The target is a bacterial DUF4442 domain-containing protein, and the binder is an 86-residue minibinder.

Target sequence: MLSRLIPNIEKSGNPIRDGWDRLHSLPGGRQIFSRLVGRMAPYTGTVGATIVELEPNRSKVELRDRRSVRNHLRSIHAVALINLAELAGNIVVAYAQPDDARFIVTRISMDYLKKARGTLTAVCEVEVPQNNERQELEVPVEIFDAEGDVVARATLHSLLGPKKSA

Starting binder sequence: HMTDEEKIKEYLEIAAKLLEELKKKAEELKDEEIKKLFFQHLDTFIELYNVYKKYAKKMPKKVISALEFLIKMLIKAIKFVEEELQ

Computed backbone of the complex, before any changes:
């Protein structure tokens, strides 16, 4: 019955791309989408960040400054910055990759350049391969404060390849 | 062919049934951490349902698209819980 109403209901395809494309333009849709993504990824869900832009080769993710993400010096914790960068980098790869591709992050490096205070914006720009070939991808992320200064720079090292069950 | 209003009504009915089914099956989960994660997802699915029910008249085609996504994700969630209960 449902397949006659929604012909591709059983084909999941790319749920990150599907969810963003259907929700981002609706009121509250980016926040709802960000919560869905955060609850699926344990280490990124605790950050509470909002995906505000998502395109095939670009993401922008905001993190509001609050007590749960601050260290004892009233700056945002280094771990929260890592989680923010991880979200920004992973979400653009997940959004843009072909339906028969998958990835895994094997290494994250980060340089801490300025004390992180206030609303932070993570920006990722990366060309995501449009194939499922086994290869390595370096995914750069910059984190900005409200003044436009870079407070941290990260590189995610991802191994790309074909889906196991495909 | 169904109008946008007819599609929304049918999709809301389908989503409500799937939400109830997911809730019932998730309550049977024994792993408390998995159960907690599923109820957090369930809360977000209910939020999606309730918020966009309000926008059905204003943005009918966008609401239809969001409800199709919700239904797809509910079906996947129910299948995952069924596998966990085996």
């Amino acid at each position: 019955m449902l397949s006659r109403l929604i012909p591709n209901i059983e084909k999941s395809g790319n749920p990150i791309r599907d969810g963003w494309d259907r929700l981002h333009s609706l009121p509250g849709g980016r926040q709802i989408f960000s919560r869905l993504v955060g609850r699926m990824a344990p280490y990124t869900g605790t950050v509470g960040a909002t995906i505000v832009e998502l395109e095939p080769n670009r993401s922008k993710v905001e993190l509001r400054d609050r007590r749960s993400v601050r260290n004892h010096l009233r700056s945002i914790h280094a771990v929260a910055l890592i989680n923010l960068a991880e979200l920004a980098g992973n979400i653009v790869v997940a959004y843009a990759q072909p339906d028969d591709a998958r990835f895994i992050v094997t290494r994250i490096s980060m340089d801490y350049l300025k004390k992180a205070r206030g609303t932070l914006t993570a920006v990722c720009e990366v060309e995501v391969p449009q194939n499922n070939e086994r290869q390595e991808l370096e995914v750069p992320v910059e984190i900005f404060d409200a003044e436009g200064d870079v407070v941290a720079r990260a590189t995610l090292h991802s191994l790309l390849g074909p889906k196991k069950s495909a | 062919h169904m109008t946008d209003e007819e599609k929304i009504k049918e999709y809301l009915e389908i989503a409500a049934k799937l939400l109830e089914e997911l809730k019932k099956k998730a309550e049977e989960l024994k792993d408390e951490e998995i159960k907690k994660l599923f109820f957090q997802h369930l809360d977000t699915f209910i939020e999606l349902y309730n918020v966009y029910k309000k926008y059905a008249k204003k943005m009918p085609k966008k609401v239809i698209s969001a409800l199709e996504f919700l239904i797809k994700m509910l079906i996947k969630a129910i299948k995952f819980v069924e596998e966990e209960l085996q």

Every structure and binding effect described here is computed, not measured, and any of them could be wrong.

The first mutant is S65K, on the binder's third helix, with the starting design as the baseline. S65 sits against the target's R22, and both its backbone and its side chain hydrogen-bond to that arginine. The substitution is computed to be unfavorable, so the baseline stays as it was. K65 keeps the backbone hydrogen bond and rests against R22, but the side-chain hydrogen bond is gone. A likely reason is charge: lysine puts a second positive group beside an arginine.

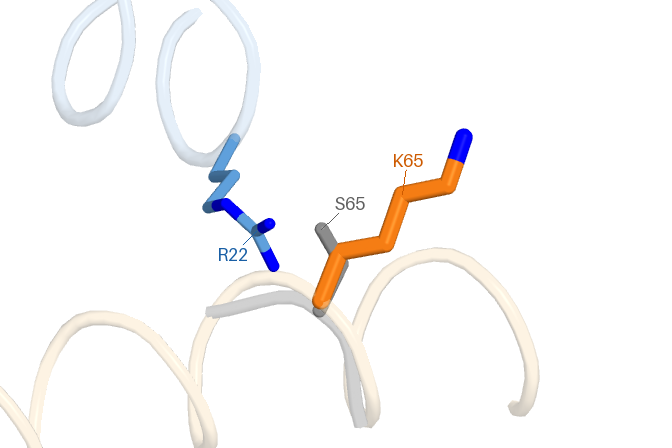
S65K beside the target's R22, with the old side chain in gray, the new one in orange and the target in blue. Only one of the repeated predictions is pictured each time, with dashes for its possible hydrogen bonds; the text follows the consensus of the predictions, so the two can differ.

Next comes a double mutant, S65A + F69L. S65 makes the R22 hydrogen bonds just described, while F69, one helical turn further along, lies against the target's D18, G19, R22 and L23. Together the two substitutions are computed to be strongly unfavorable, and neither is kept. The model no longer settles on a reliable binding arrangement, so there are no new contacts to compare. Leucine is smaller than phenylalanine and has no aromatic ring, so it may fill this site less well, but the pair can't be separated here.

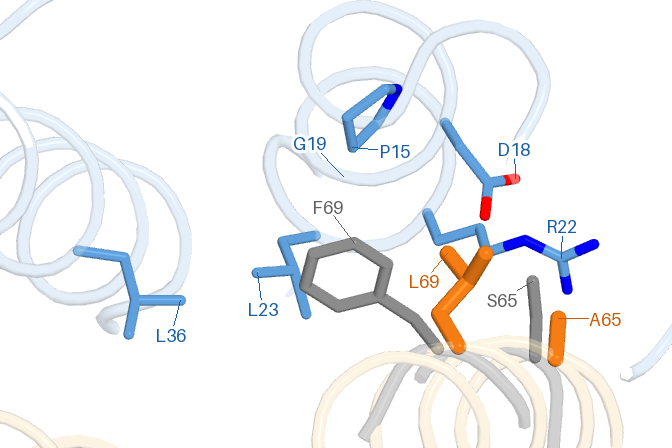
F69L and S65A laid onto the earlier design's pose, near the target's D18, G19, R22 and L23.

E10K reverses a charge on the binder's first helix. E10 lies against the target's L5, a contact that uses the carbon chain of the glutamate and not its charge. This one is computed to be favorable, and K10 joins the baseline. The new lysine touches the same leucine, so the listed contacts don't explain the gain. An effect of the charge on the wider surroundings is possible, but nothing in the model pins it down.

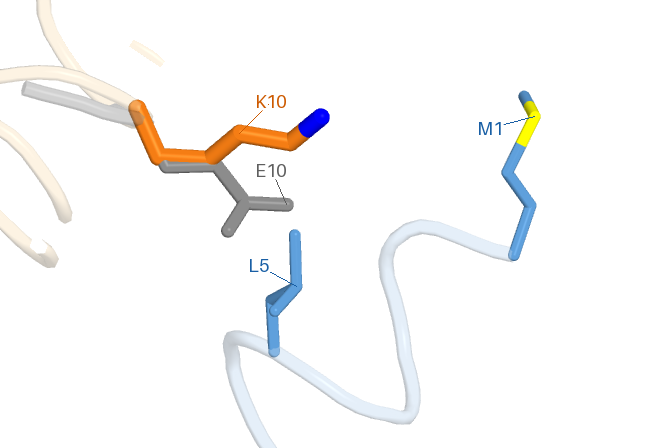
E10K on the binder, with the target's M1 and L5.

V63M is a substitution near the start of helix 3, where V63 only grazes the target's L26. The prediction is harsh for such a marginal position: the mutant is computed to be strongly unfavorable, and V63 stays. M63 has no lasting contact with the target at all. Methionine is longer and more flexible than valine, which may suit this spot poorly, yet losing one faint contact seems too little to account for so large a drop.

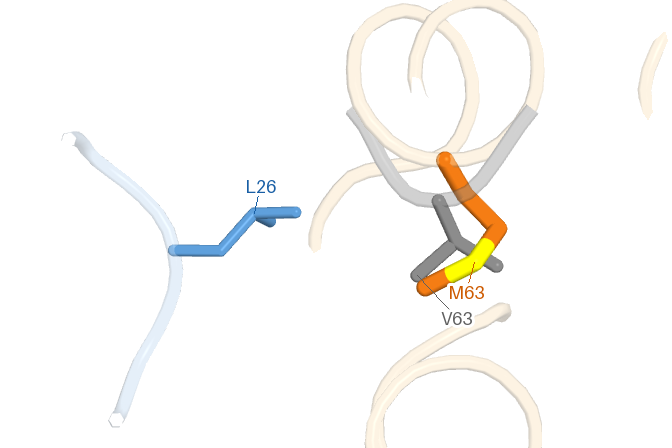
V63M on the binder, with the target's L26.

K76E is another charge reversal, this time toward the end of helix 3. K76 skims the target's S12 and P15. The substitution is computed to be unfavorable, and the lysine is retained. E76 touches nothing on the target consistently, and there are changes further away. Y11 of the binder loses its side-chain hydrogen bond to the backbone of the target's L5, and I14 moves from L2 to I6. In return, H41 gains a side-chain hydrogen bond to the backbone of R39, and K72 reaches S12. The reversed charge is a plausible cause, though the changes at Y11 and I14 could matter as much.

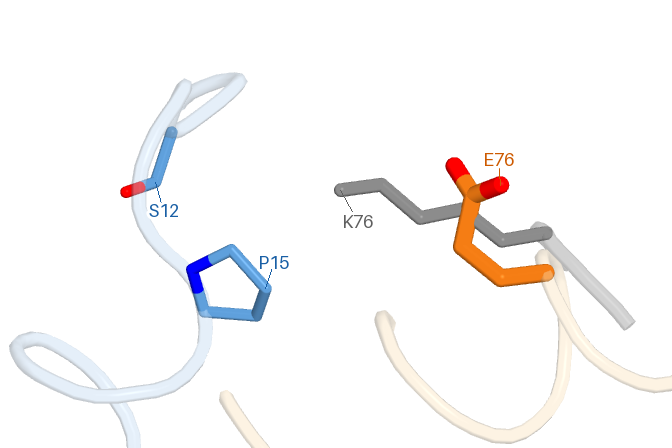
K76E on the binder, with the target's S12 and P15.

The mutant F38A + H41F changes two aromatic residues on helix 2. F38 has no lasting contact with the target, whereas H41 lies against R39. The pair is computed to be favorable, and both substitutions enter the baseline. A38 still makes no contact, while F41 covers R39 and also reaches the target's M40. Nearby, the binder's T44 now touches R35. Phenylalanine is larger and less polar than histidine, which probably suits M40 and the carbon chain of R39, but the share owed to F38A is unknown.

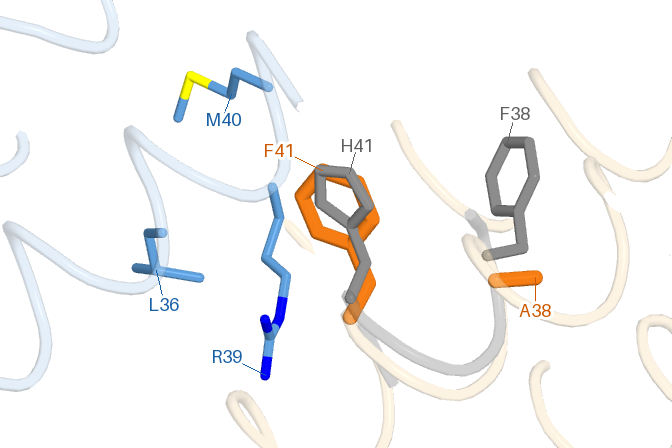
H41F and F38A on the binder, with the target's L36, R39 and M40.

With Y55V, a large aromatic residue near the end of helix 2 becomes a small aliphatic one. Y55 rests on the target's P27. The effect is computed to be about neutral, so the tyrosine remains. V55 no longer reaches the target, but the neighboring Y52 moves onto P27, which may compensate. Two other contacts disappear: T44 with R35, and the side-chain hydrogen bond from K76 to the backbone of S12.

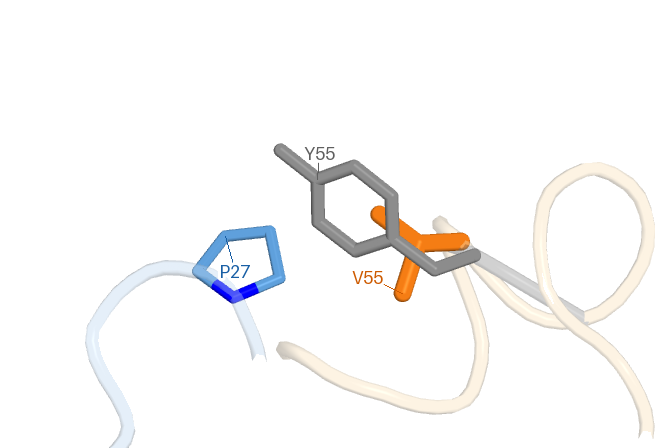
Y55V on the binder, with the target's P27.

Y52V + S65A pairs a substitution on helix 2 with one on helix 3. Y52 lies over the target's L23 and L26, and S65 has its two kinds of hydrogen bond to R22. Despite what is being removed, the mutant is computed to be favorable, and both substitutions are carried forward. V52 merely grazes L26. A65 keeps the backbone hydrogen bond and sits against R22. Elsewhere, F41 now reaches L36, K62 trades L26 for S25, and M59 lets go of L26. The contact list is no richer overall, so it gives no clear reason for the gain, and the two substitutions can't yet be told apart.

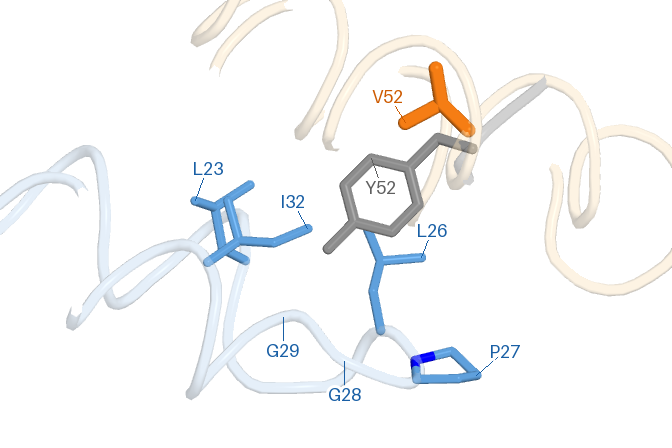
Y52V on the binder, with the target's L23, L26 and P27.

A65S puts the serine back while leaving V52 in place, which makes it a useful test of the previous pair. A65 has its backbone hydrogen bond to R22 and touches that side chain. Restoring serine is computed to be roughly neutral, and the baseline keeps alanine. S65 regains the side-chain hydrogen bond to R22, apparently with little net benefit. Since this mutant equals the earlier baseline plus Y52V alone, most of the preceding gain probably belongs to Y52V.

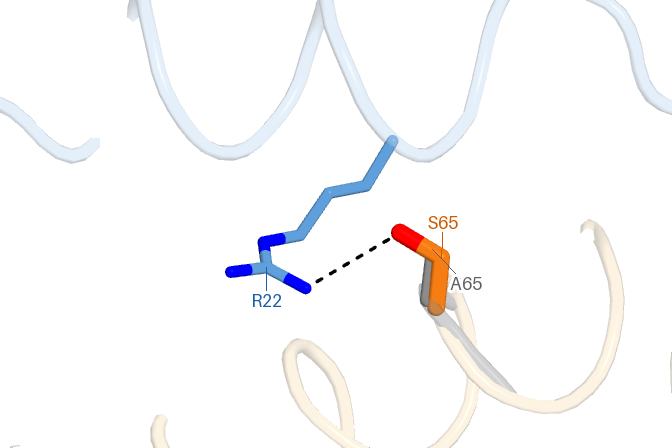
A65S on the binder, with the target's R22.

In V51T + K72S, both new residues are small and polar. V51, on helix 2, touches the target's I32. K72, on helix 3, lies along I9 and forms a salt bridge with D18, but its positive charge is also close to that of R22. The result is computed to be near neutral, and neither substitution is adopted. T51 touches I32 and L26, and S72 keeps only I9. The binder's E68 moves from I6 to N8 and hydrogen-bonds there, I14 switches from L2 to I6, and I75 loses I9. One reading is that losing the salt bridge to D18 is offset by relief from the nearby R22.

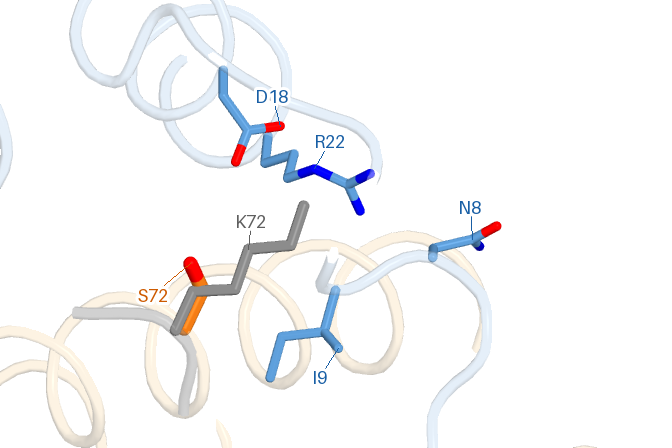
K72S on the binder, with the target's N8, I9, D18 and R22.

A65H + E68V alters two helix 3 positions that face the same arginine. A65 is the small residue against R22, and E68 forms a salt bridge with R22 while also touching I6. This mutant is computed to be strongly unfavorable, so A65 and E68 stay. No dependable pose emerges, and the new contacts can't be read. Valine cannot replace the negative charge facing R22, and histidine is much bulkier than alanine. Either could be to blame, and the pair doesn't show which.

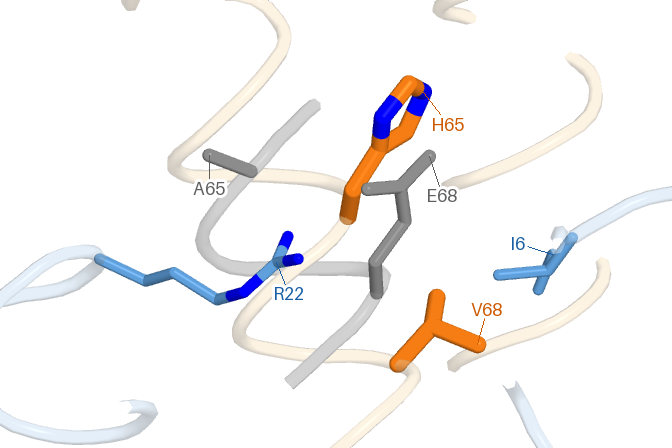
E68V and A65H laid onto the earlier design's pose, with the target's I6 and R22.

Y11L + F69E joins a helix 1 substitution to one on helix 3. Y11 touches the target's I6, and its side chain hydrogen-bonds to the backbone of L5. F69 is surrounded by D18, G19, R22, L23 and L36. The mutant is computed to be strongly unfavorable, and both aromatics remain. L11 still meets I6 but cannot form the hydrogen bond, though K7 makes one to the same backbone. E69 gains a salt bridge with R22, sits uncomfortably near the like-charged D18, and loses L23 and L36. Meanwhile A65 loses its backbone hydrogen bond to R22 and E68 its salt bridge, while M73 picks up L36. A charged group in place of a greasy ring is the likelier problem, although Y11L may contribute.

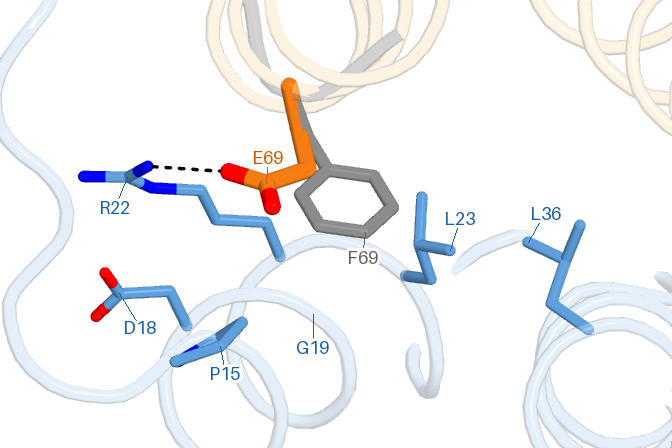
F69E on the binder, with the target's D18, G19, R22, L23 and L36.

K62W places a large aromatic at the start of helix 3, where K62 lies against the target's S25. It is computed to be strongly unfavorable, and the lysine stays. W62 touches both S25 and L26, so the local contact actually grows. The whole binding pose shifts, however: I75 comes off I9, and K72 is no longer close to R22. The bulk of tryptophan probably fits here only by disturbing the rest of the interface.

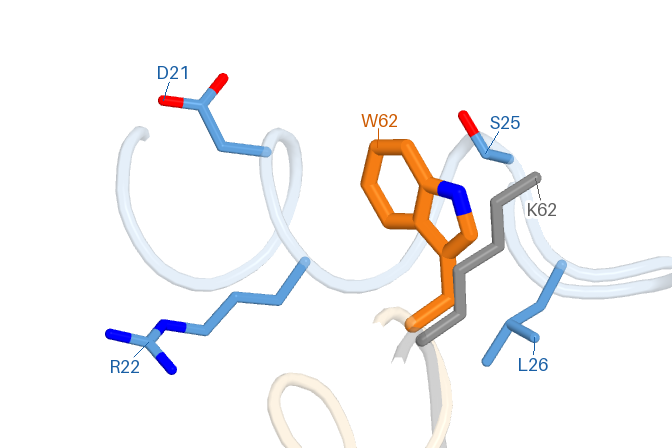
K62W on the binder, with the target's S25 and L26.

F41M + F69I replaces two phenylalanines with aliphatic side chains. F41 covers L36, R39 and M40, and F69 has the same five neighbors as before. The double mutant is computed to be unfavorable, and both phenylalanines are kept. M41 retains only R39, while I69 retains D18, R22 and L23. M73 picks up L36 and K72 hydrogen-bonds through its side chain to the backbone of K11, but V51 loses I32 and M59 loses P27. The smaller contact surface at both sites is a reasonable explanation, with no way to divide it between them.

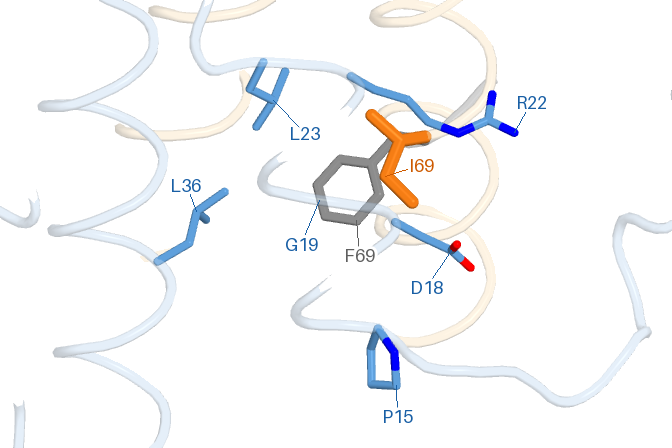
F69I on the binder, with the target's D18, G19, R22, L23 and L36.

Q40M + V51A stays on helix 2. Q40 lies against R39 and V51 against I32. The outcome is computed to be about neutral, leaving the baseline unchanged. M40 still touches R39 and adds a hydrogen bond to it from its own backbone, and T44 also gains one to R39. A51 only grazes L26 and I32. The stronger contacts at R39 may offset the weaker one at I32.

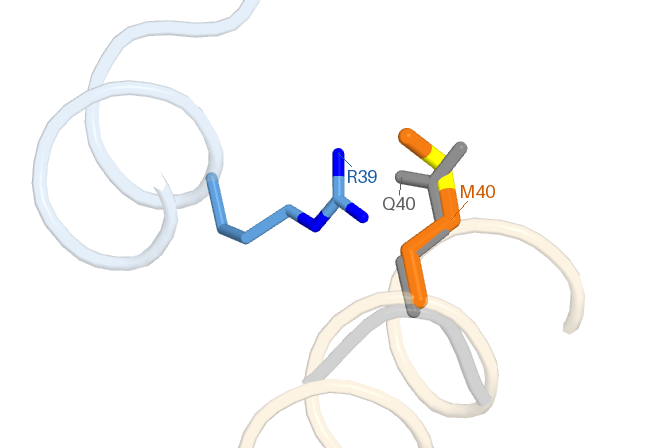
Q40M on the binder, with the target's R39.

K76R keeps the positive charge and changes the shape that carries it. In the current baseline, the K76 side chain hydrogen-bonds to the backbone of S12. The swap is computed to be essentially neutral, and lysine stays. R76 gives up that hydrogen bond and only skims K11, S12 and P15. The conserved charge may be why so little changes.

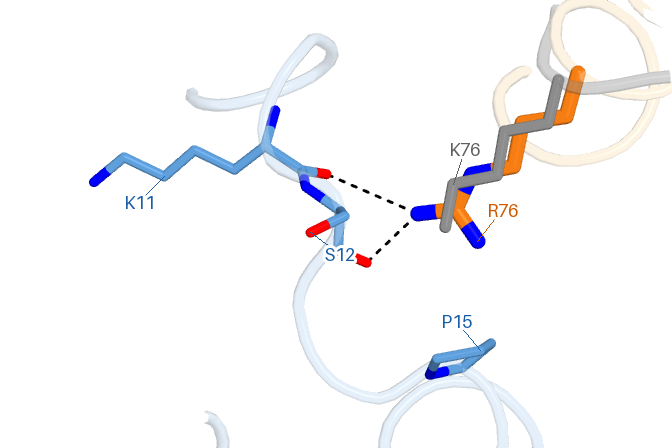
K76R on the binder, with the target's K11, S12 and P15.

F41W + T44Q enlarges two neighboring residues on helix 2. F41 touches L36, R39 and M40, and T44 touches L36. The mutant is computed to be unfavorable, so neither substitution is kept. W41 holds on to R39 and M40 but loses L36. Q44 gains R35, including a hydrogen bond, and keeps L36. V51 loses I32, and F69 loses L36. The extra bulk probably disturbs the fit around L36, though which residue is responsible remains open.

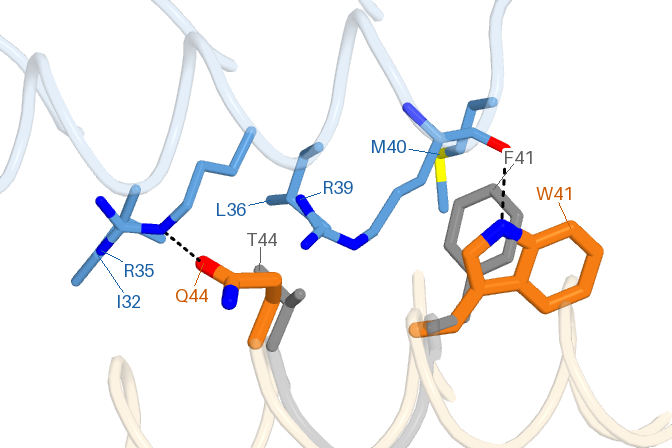
F41W and T44Q on the binder, with the target's L36, R39, M40 and R35.

The overall best is therefore the starting design plus E10K, F38A, H41F, Y52V and S65A, and it is predicted to be far better than the start.

Final binder sequence: HMTDEEKIKKYLEIAAKLLEELKKKAEELKDEEIKKLAFQFLDTFIELYNVVKKYAKKMPKKVIAALEFLIKMLIKAIKFVEEELQ

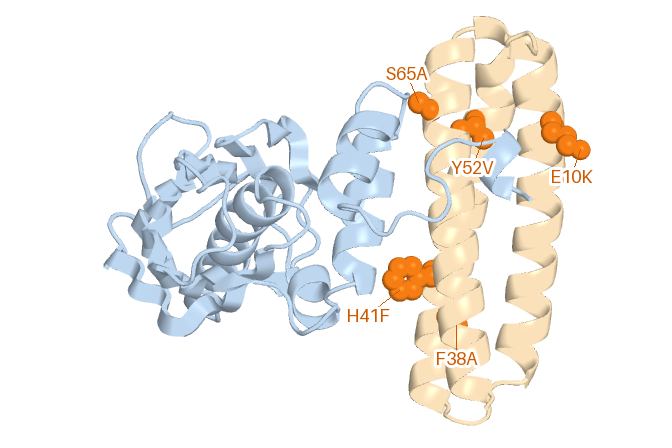
The whole final complex, with the target in pale blue, the binder in pale orange and the changed side chains as orange spheres.

As for what this target wants, the predictions favor a greasy aromatic at binder position 69, set among the target's D18, G19, R22, L23 and L36. Leucine, isoleucine and glutamate all fare worse there, though each was tried alongside another substitution. Position 41 also favors phenylalanine, over L36, R39 and M40. Histidine, methionine and tryptophan look poorer, again only in pairs.

Around the target's R22, the predictions favor a small residue at 65, with alanine and serine about equal, and lysine is a poor choice. Keeping the acidic E68 opposite R22 is sensible, but its only test was combined with A65H. At 76 a positive charge is favored, as lysine or arginine, over a negative one. Lysine is favored over glutamate at 10, for reasons the contacts don't show.

More contact isn't automatically better. Valine at 52 touches less than tyrosine yet probably accounts for a gain, while tryptophan at 62 touches more and is predicted to do much worse. Methionine at 63 is also best avoided. Positions 40, 51, 55 and 72 look more forgiving, at least for the substitutions tried. F45, E47 and L48 contact the target's helices in the model, but they were never varied, so their importance is untested.